# Nanobody design against a Yersiniaceae plasmid stabilization system protein

Target, a plasmid stabilization system protein from Yersiniaceae: MSRYKIAREAQDDLFDIQRYSQAHWGKAQSDKYLSELSDLFSLLATHPDMGRPVSFHKDLFRFPHQHHVAYFLTTPAGLIFIAIMHKSRSPADTLSMRLHEPEASYQVMLQD

Starting nanobody: QVQLQESGGGLVQAGGSLRLSCAASGSGFSIINMGWYRQAPGKQRELVAAITRSGIIYYANSVKGRFTISRDNAANTVYLQMNSLKPEDTAVYYCNVFIETSRGERLTYWGQGTQVTVSS

In silico complex, binder last:
């Protein structure tokens, strides 16, 4: 089943990306970029093997798109996107924190 | 409800080219993304290339620079242009599509496969 969910913190990331991109690129380019990210999430849910492993968690994967990197967990029910971070940022502290979030990051995934 | 037909396979010498097509027929859907997989005898099926409706493209490392995926949205058709073919590319190639119906359902479909054979 080609399903995915977007964790609350990753939804916040997308909102921040929308605001930044609209302010700096204009509405048309911002809408296009957000549409591309949405299509990417669907593509990754269909073809999870596209993702590259992230070493500190066995079910955590990444995939870059232009200025950002999407981070997601594979689960039996589908993908869960936990972060969409600018490619220039170091992900370790953010990912570690979000993987330990009790309610927003799906505690089941942290116990694998 | 949605039917996929792959075509364009065949026998070709190493270094040659083939163009695969996958046409989706039916009504009441739009294609979100399409992909090509291949399976050689005794091997697992592997993703070769994929494309979204917004034009994001993925290629497996083994085919980068040699294969090109494209789509014709008006014809609901995806293509795989396969250049500089190697014997290692010999496989059955399968089209895979992810669609959304007019009722909002999201469904995955597989084609029946087309054989590509690259002779040395």
């Amino acid at each position: 089943m080609s399903r995915y969910k977007i964790a609350r913190e990753a939804q916040d990331d997308l909102f921040d990306i929308q605001r930044y991109s609209q302010a700096h690129w204009g509405k048309a380019q911002s809408d296009k970029y957000l549409s591309e990210l949405s299509d990417l999430f669907s593509l990754l849910a269909t073809h999870p093997d596209m993702g590259r492993p992230v070493s500190f968690h066995k079910d955590l994967f990444r995939f870059p798109h232009q200025h950002h990197v999407a981070y997601f967990l594979t689960t039996p029910a589908g993908l869960i996107f936990i972060a969409i971070m600018h490619k220039s940022r170091s992900p370790a502290d953010t990912l570690s924190m979000r993987l330990h979030e009790p309610e927003a990051s799906y505690q089941v995934m942290l116990q694998d | 409800q949605v039917q996929l037909q792959e075509s364009g396979g065949g026998l070709v010498q190493a270094g040659g080219s083939l163009r695969l097509s996958c046409a989706a027929s039916g009504s009441g859907f739009s294609i979100i993304n399409m992909g090509w997989y291949r399976q050689a005898p005794g091997k697992q099926r592997e993703l070769v290339a994929a494309i979204t409706r917004s034009g994001i493209i993925y290629y497996a490392n083994s085919v980068k620079g040699r294969f090109t995926i494209s789509r014709d949205n008006a014809a609901n058709t995806v293509y795989l242009q396969m250049n500089s073919l190697k014997p290692e590319d010999t496989a059955v190639y399968y089209c895979n599509v992810f669609i959304e119906t007019s009722r909002g359902e999201r469904l995955t479909y597989w084609g029946q496969g087309t054989q590509v054979t690259v002779s040395s």

Every structure and binding outcome below was computed, not measured.

## CDR2 and the neighbouring loops

In the T52L/Y58M mutant, the predicted bond with the target was far weaker than in the starting design. In the nanobody's CDR2, Thr52 had rested against target Asp39 and Leu43, and Tyr58 against target Met50 and Phe63. The mutant could not be placed reliably. Crowding by leucine or loss of the aromatic ring could have been responsible.

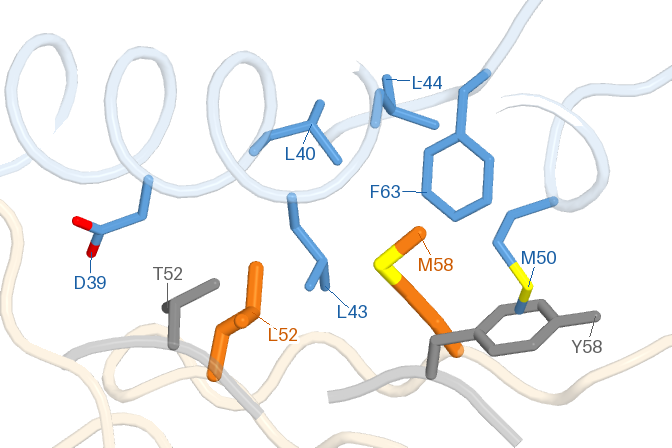
T52L/Y58M, with old side chains gray, new ones orange, and target residues, including Asp39, Leu43, Met50 and Phe63, blue. Only one of the repeated predictions is pictured each time, with dashes for its possible hydrogen bonds; the text goes by what most predictions agree on, which may be fewer bonds.

The I31V/F98L mutant seemed, in the prediction, to bind more strongly than the start, and became the working design. Position 31 in CDR1 had no consistent contact before or after. In CDR3, Phe98 had grazed target Ser2, Ser42 and Thr46, while Leu98 grazed Ser42, Thr46 and Gln111. These faint contacts did not explain the gain.

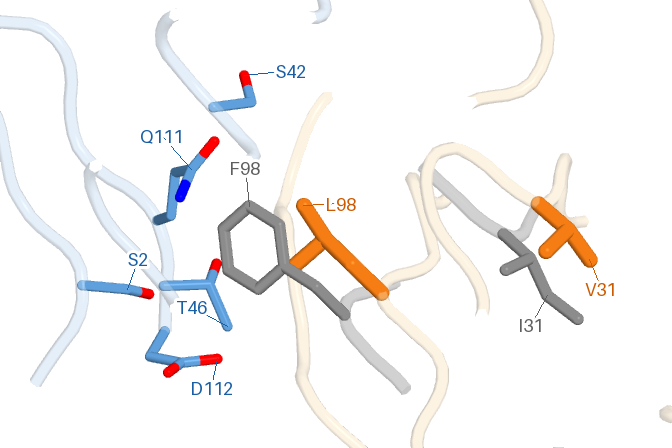
I31V/F98L with target Ser2, Ser42, Thr46 and Gln111.

For Y58M alone, predicted binding moved sharply downward from the working design. Tyr58 had lain against target Met50, and with methionine no dependable binding arrangement emerged. This change was therefore damaging even without T52L, perhaps because a flexible chain cannot replace a broad, rigid ring.

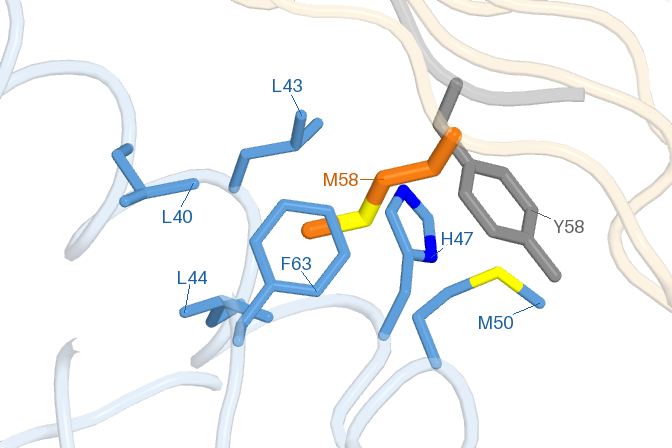
Y58M with target Leu43, Met50 and Phe63.

Against the working design, I56N/R106V was predicted to be far weaker. Ile56 in CDR2 had leaned on target Glu36 and His65. Arg106 in CDR3 had hydrogen-bonded to target Ser42, touched Gln111 and made a backbone-to-backbone hydrogen bond with Asp112. The mutant's placement was uncertain, and losing either the hydrophobic side chain or the long hydrogen-bond donor may have been the cause.

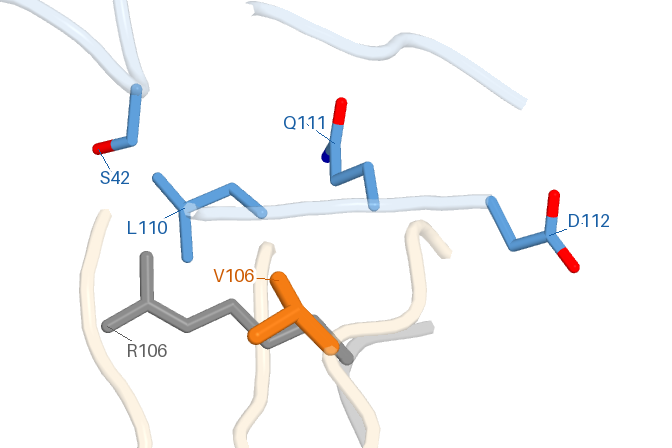
R106V with target Ser42, Gln111 and Asp112.

The L98R change seemed to hurt predicted binding, so leucine stayed. Leu98 had only brushed target Ser42, Thr46 and Gln111, whereas arginine formed a salt bridge with target Asp112. The cost of accommodating a long, charged side chain may have outweighed the new pairing.

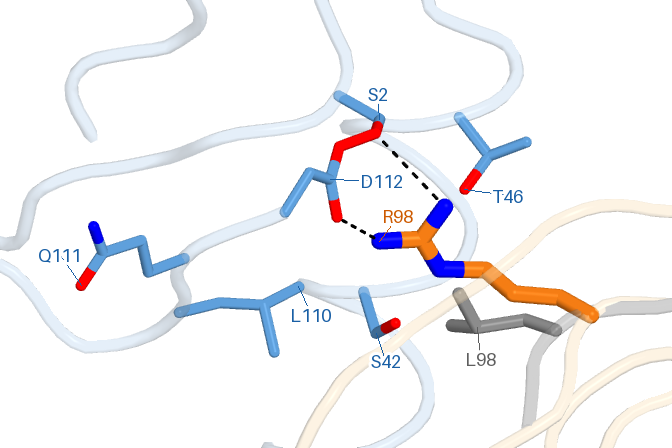
L98R with target Ser42, Thr46, Gln111 and Asp112.

## CDR2 near target Met50 and His65

In the Y58P mutant, the modelled bond with the target was far weaker than in the working design. The ring that had met target Met50 was gone, and no trustworthy complex was obtained. Proline also restricts the backbone and lacks an amide hydrogen, so it may have distorted this end of CDR2.

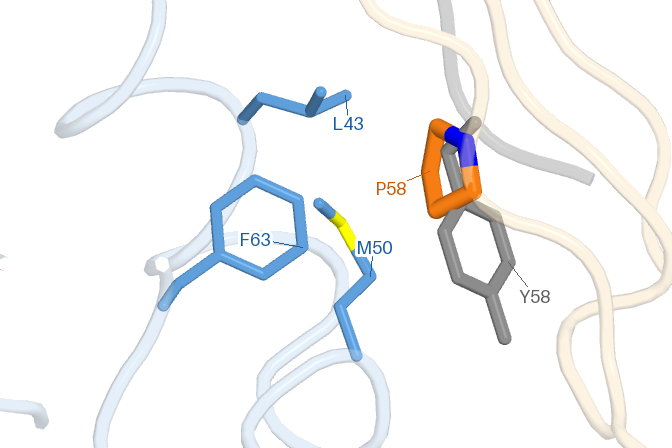
Y58P with target Leu43, Met50 and Phe63.

It seemed from the model that I56V bound more strongly than the working design, and the change was carried forward. Valine sat against target Glu36 and His65, just as isoleucine had. It keeps the branched, hydrophobic character with one carbon fewer, but the unchanged partners left its advantage in this background unexplained.

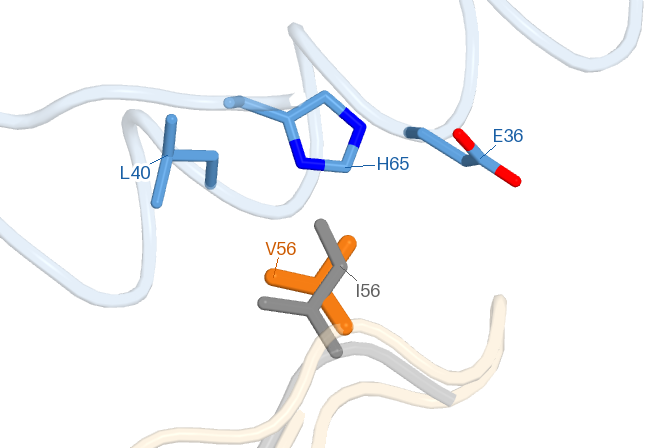
I56V with target Glu36, Leu40 and His65.

## The loops along the target helix, Glu36 to Thr46

With N33R/L107F, the direction of predicted binding was steeply downward. Asn33 in CDR1 had touched target Leu43; arginine kept that contact and added hydrogen bonds to target Ser42 and Thr46. Position 107 in CDR3 only skimmed target Asp112 in either form. Elsewhere, the nanobody's Thr52 gained a hydrogen bond to target Asp39 but left Leu43, and its Arg106 lost the bond to target Ser42. Arg33 may have displaced its neighbours, although neither change was tested alone.

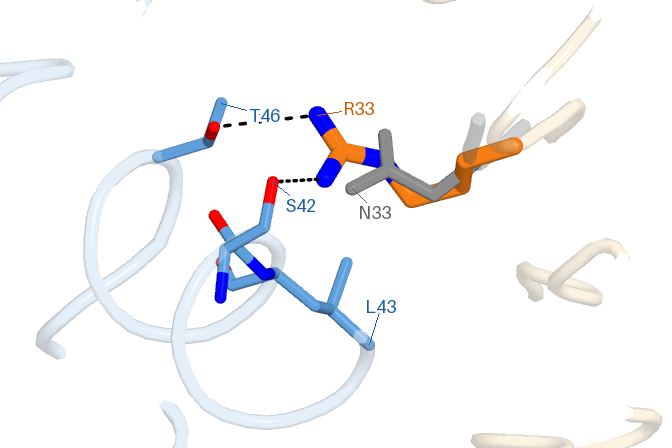
N33R with target Ser42, Leu43 and Thr46.

Compared with the working design, R106H was computed to be weaker. Arg106 had hydrogen-bonded to target Ser42 and Gln111 and, through the backbone, to Asp112. Histidine made only a glancing contact with target Met1, and was probably too short to reach the same partners.

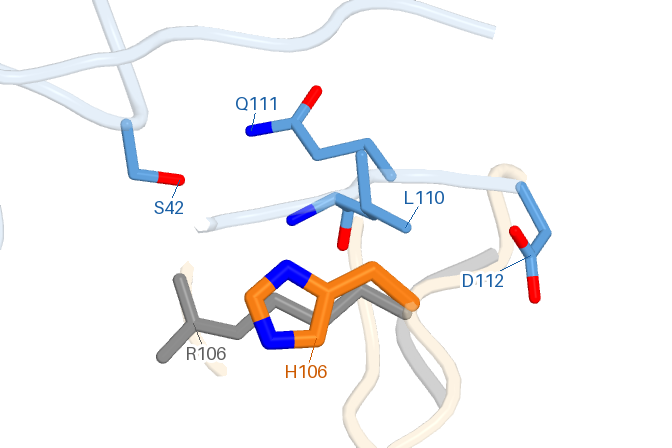
R106H with target Ser42, Gln111 and Asp112.

R53S/V56I appeared to hurt modelled binding and was dropped. Arg53 in CDR2 had formed a salt bridge with target Asp39, while serine found no lasting partner. Position 56 still met target Glu36 and His65, but the nanobody's Ser54 lost touch with Glu36. The missing charge pair was a plausible cause, though the mutant also undid the earlier I56V.

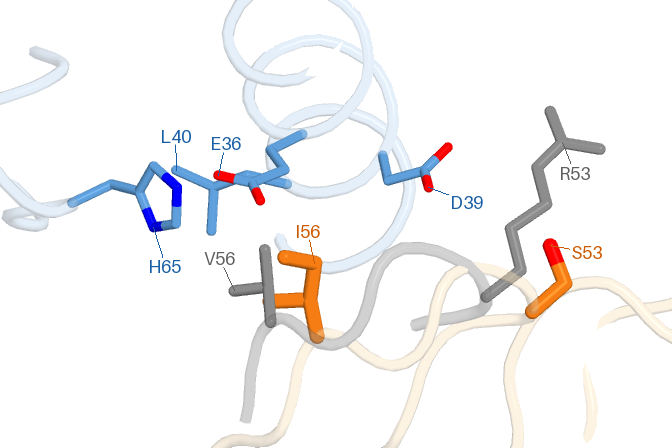
R53S/V56I with target Glu36, Asp39, Leu40 and His65.

In the T108I mutant, the expected bond with the target was weaker than in the working design. This CDR3 position lay at the edge of the interface, where threonine scarcely reached target Asp112 and isoleucine scarcely reached target Ser2 and Thr46. The change removed a hydroxyl and added hydrophobic bulk, but the contacts gave no clear reason for the loss.

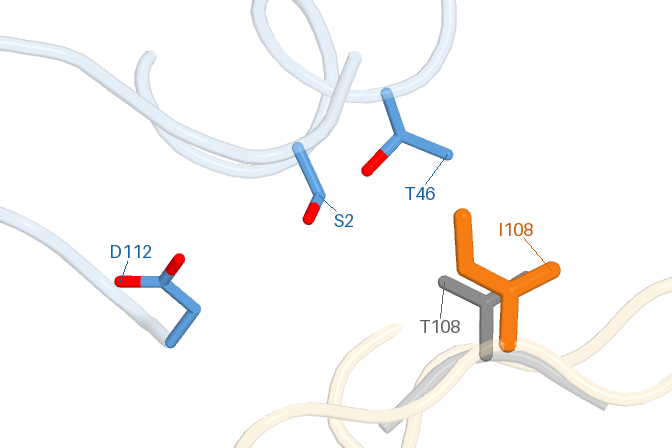
T108I with target Ser2, Thr46 and Asp112.

The T52S/L98N mutant seemed, by prediction, to bind more strongly than the working design, and replaced it. The smaller Ser52 kept target Asp39 but let go of Leu43, while Asn98 settled against target Thr46, which leucine had only brushed. The nanobody's Asn33 gained a hydrogen bond to that threonine, and its Asn96 reached target His47. In exchange, its Ser54 left target Glu36, and its Arg106 lost the packing with target Gln111 and the backbone bond with Asp112. Small polar residues may have fitted the helix better, but neither change could be credited separately.

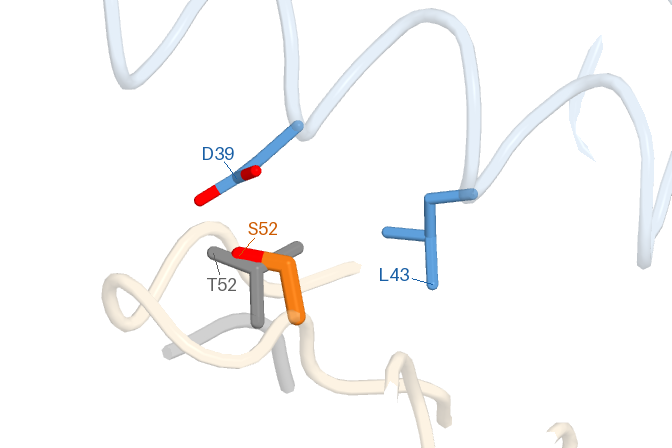
T52S with target Asp39 and Leu43.

For I51F/R53K, predicted binding went down. Position 51 in CDR2 hardly met target Leu43 with either side chain. Lys53 still lay against target Asp39 but lacked arginine's salt bridge, and the nanobody's Ala50 lost contact with target Leu43. Positive charge alone may not have been enough at 53, or the bulky Phe51 may have shifted the loop.

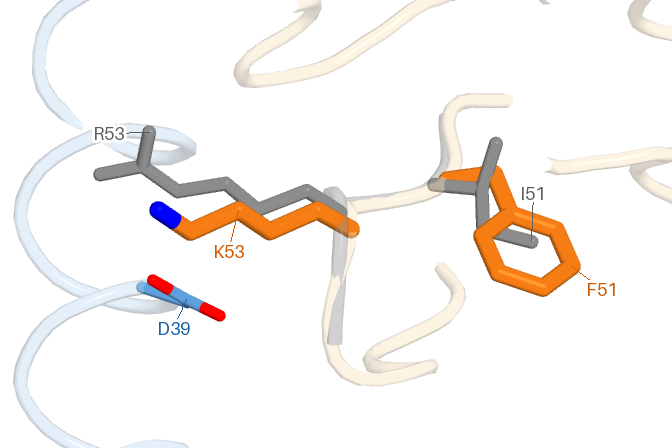
I51F/R53K with target Asp39.

## CDR2 and CDR3 around target Leu43, His47 and Phe63

Set against the working design, Y58H was far weaker in the prediction. Histidine retained tyrosine's contacts with target Met50 and Phe63, although the nanobody's Asn96 came away from target His47. Together with the methionine and proline results, this suggested that the hydrophobic patch needed a large aromatic ring, which the smaller, more polar histidine did not supply.

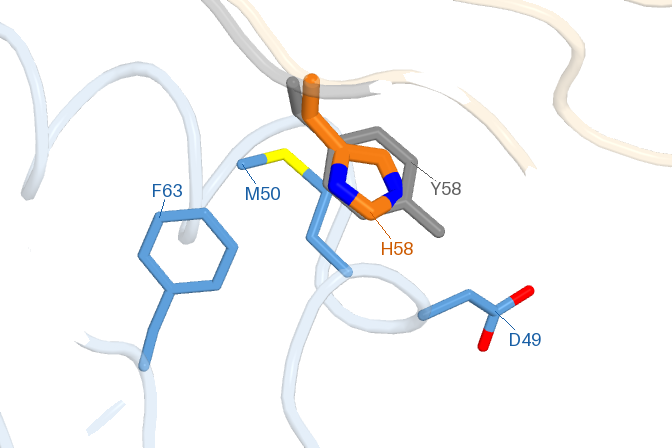
Y58H with target Asp49, Met50 and Phe63.

The V56I change seemed to help predicted binding and was kept. Valine had touched target Glu36, Leu40 and His65, whereas isoleucine met a more hydrophobic set: Leu40, Leu43 and His65. Target Leu43 also gained contact with the nanobody's Ser52 and lost it with Ala50. This reversed the earlier preference for valine, suggesting that T52S/L98N had altered which side chain fitted best.

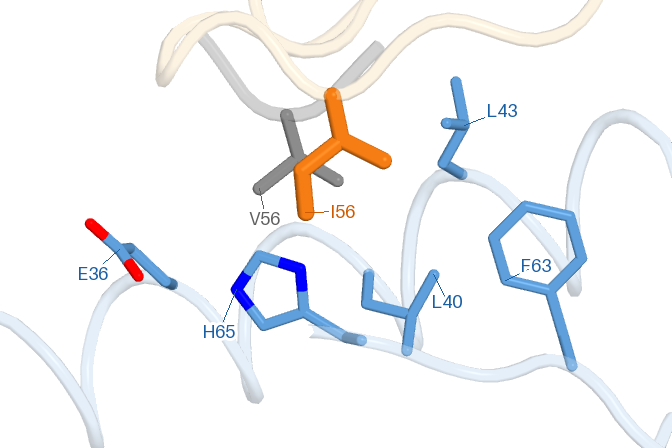
V56I with target Glu36, Leu40, Leu43 and His65.

In the N96H/R106Y mutant, the computed bond with the target was far weaker than in the working design. In CDR3, His96 stayed against target His47, and Tyr106 kept target Asp112 but lacked arginine's hydrogen bond to Ser42. The nanobody's Asn33 traded a hydrogen bond with target His47 for one with Ser42, and target Asp39 gained packing from the nanobody's Ile56 while losing it from Arg53. The decline matched the other replacements of Arg106, though His96 may have contributed.

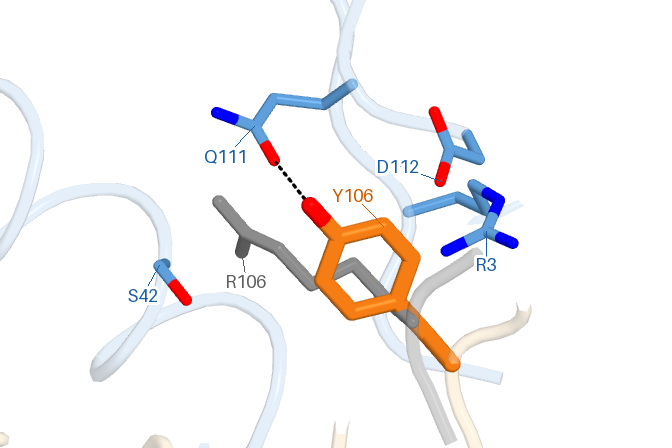
R106Y with target Ser42, Gln111 and Asp112.

It appeared from the model that I51D bound less strongly than the working design. Both side chains made only marginal contact with target Leu43, and the framework's Leu47 gained a contact with target Asp49, so the interface did not explain the loss. This isoleucine usually faces a nanobody's core, where a charge could have unsettled CDR2.

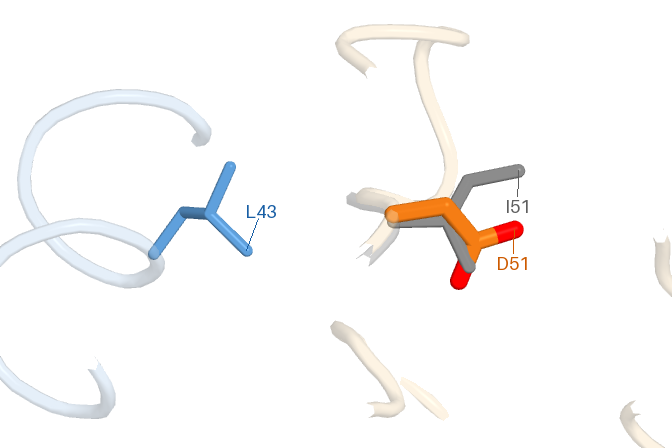
I51D with target Leu43.

With I56W, predicted binding fell a long way, and isoleucine was retained. Ile56 had nestled among target Leu40, Leu43 and His65, while the tryptophan mutant had no well-defined position on the target. Its double ring was probably too large for a site that accepted valine and isoleucine.

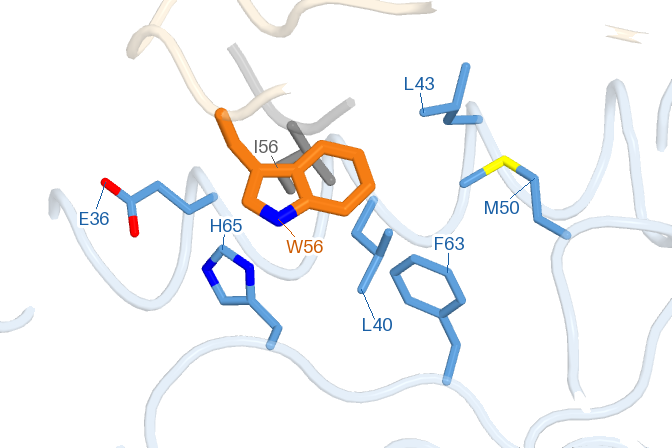
I56W with target Leu40, Leu43, Phe63 and His65.

## The whole interface

The best design carried I31V/T52S/F98N, numbered sequentially along the chain as throughout, rather than by an antibody scheme. It was predicted to bind far better than the start, with a confidently modelled interface.

Final nanobody: QVQLQESGGGLVQAGGSLRLSCAASGSGFSVINMGWYRQAPGKQRELVAAISRSGIIYYANSVKGRFTISRDNAANTVYLQMNSLKPEDTAVYYCNVNIETSRGERLTYWGQGTQVTVSS

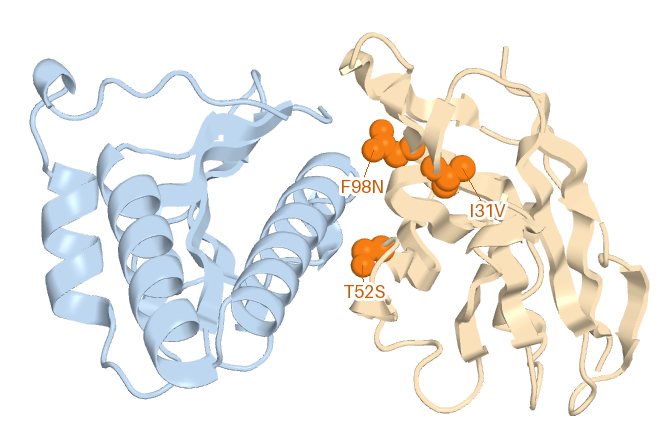
The final complex, with the target pale blue, the nanobody pale orange and the side chains changed by I31V/T52S/F98N as orange spheres.

The predictions favored a CDR2 that combined hydrophobic packing with polar recognition. It had a large aromatic Tyr58 against target Met50, and a medium-sized, branched Ile56 against target Leu40, Leu43 and His65, although valine was preferred in an earlier background. Target Asp39 took a salt bridge from the nanobody's Arg53 and a hydrogen bond from its Ser54.

In CDR3, the predictions favored the long Arg106, which hydrogen-bonded to target Ser42. Small polar residues at 52 and 98, beside target Leu43 and Thr46, were favored as a pair. The nanobody's Asn33 hydrogen-bonded to target Thr46 and His47, and that histidine was also surrounded by its Asn96 and the untested Tyr37, Leu47 and Ala50.

The predictions disfavored every replacement tried for the nanobody's Tyr58, as well as tryptophan at 56, aspartate at 51, arginine at 98, histidine at 106 and isoleucine at 108. Double mutants that replaced its Asn33 or Arg53, or put asparagine at 56, also fared worse. Overall, fit seemed to matter more for predicted binding than an added hydrogen bond or salt bridge.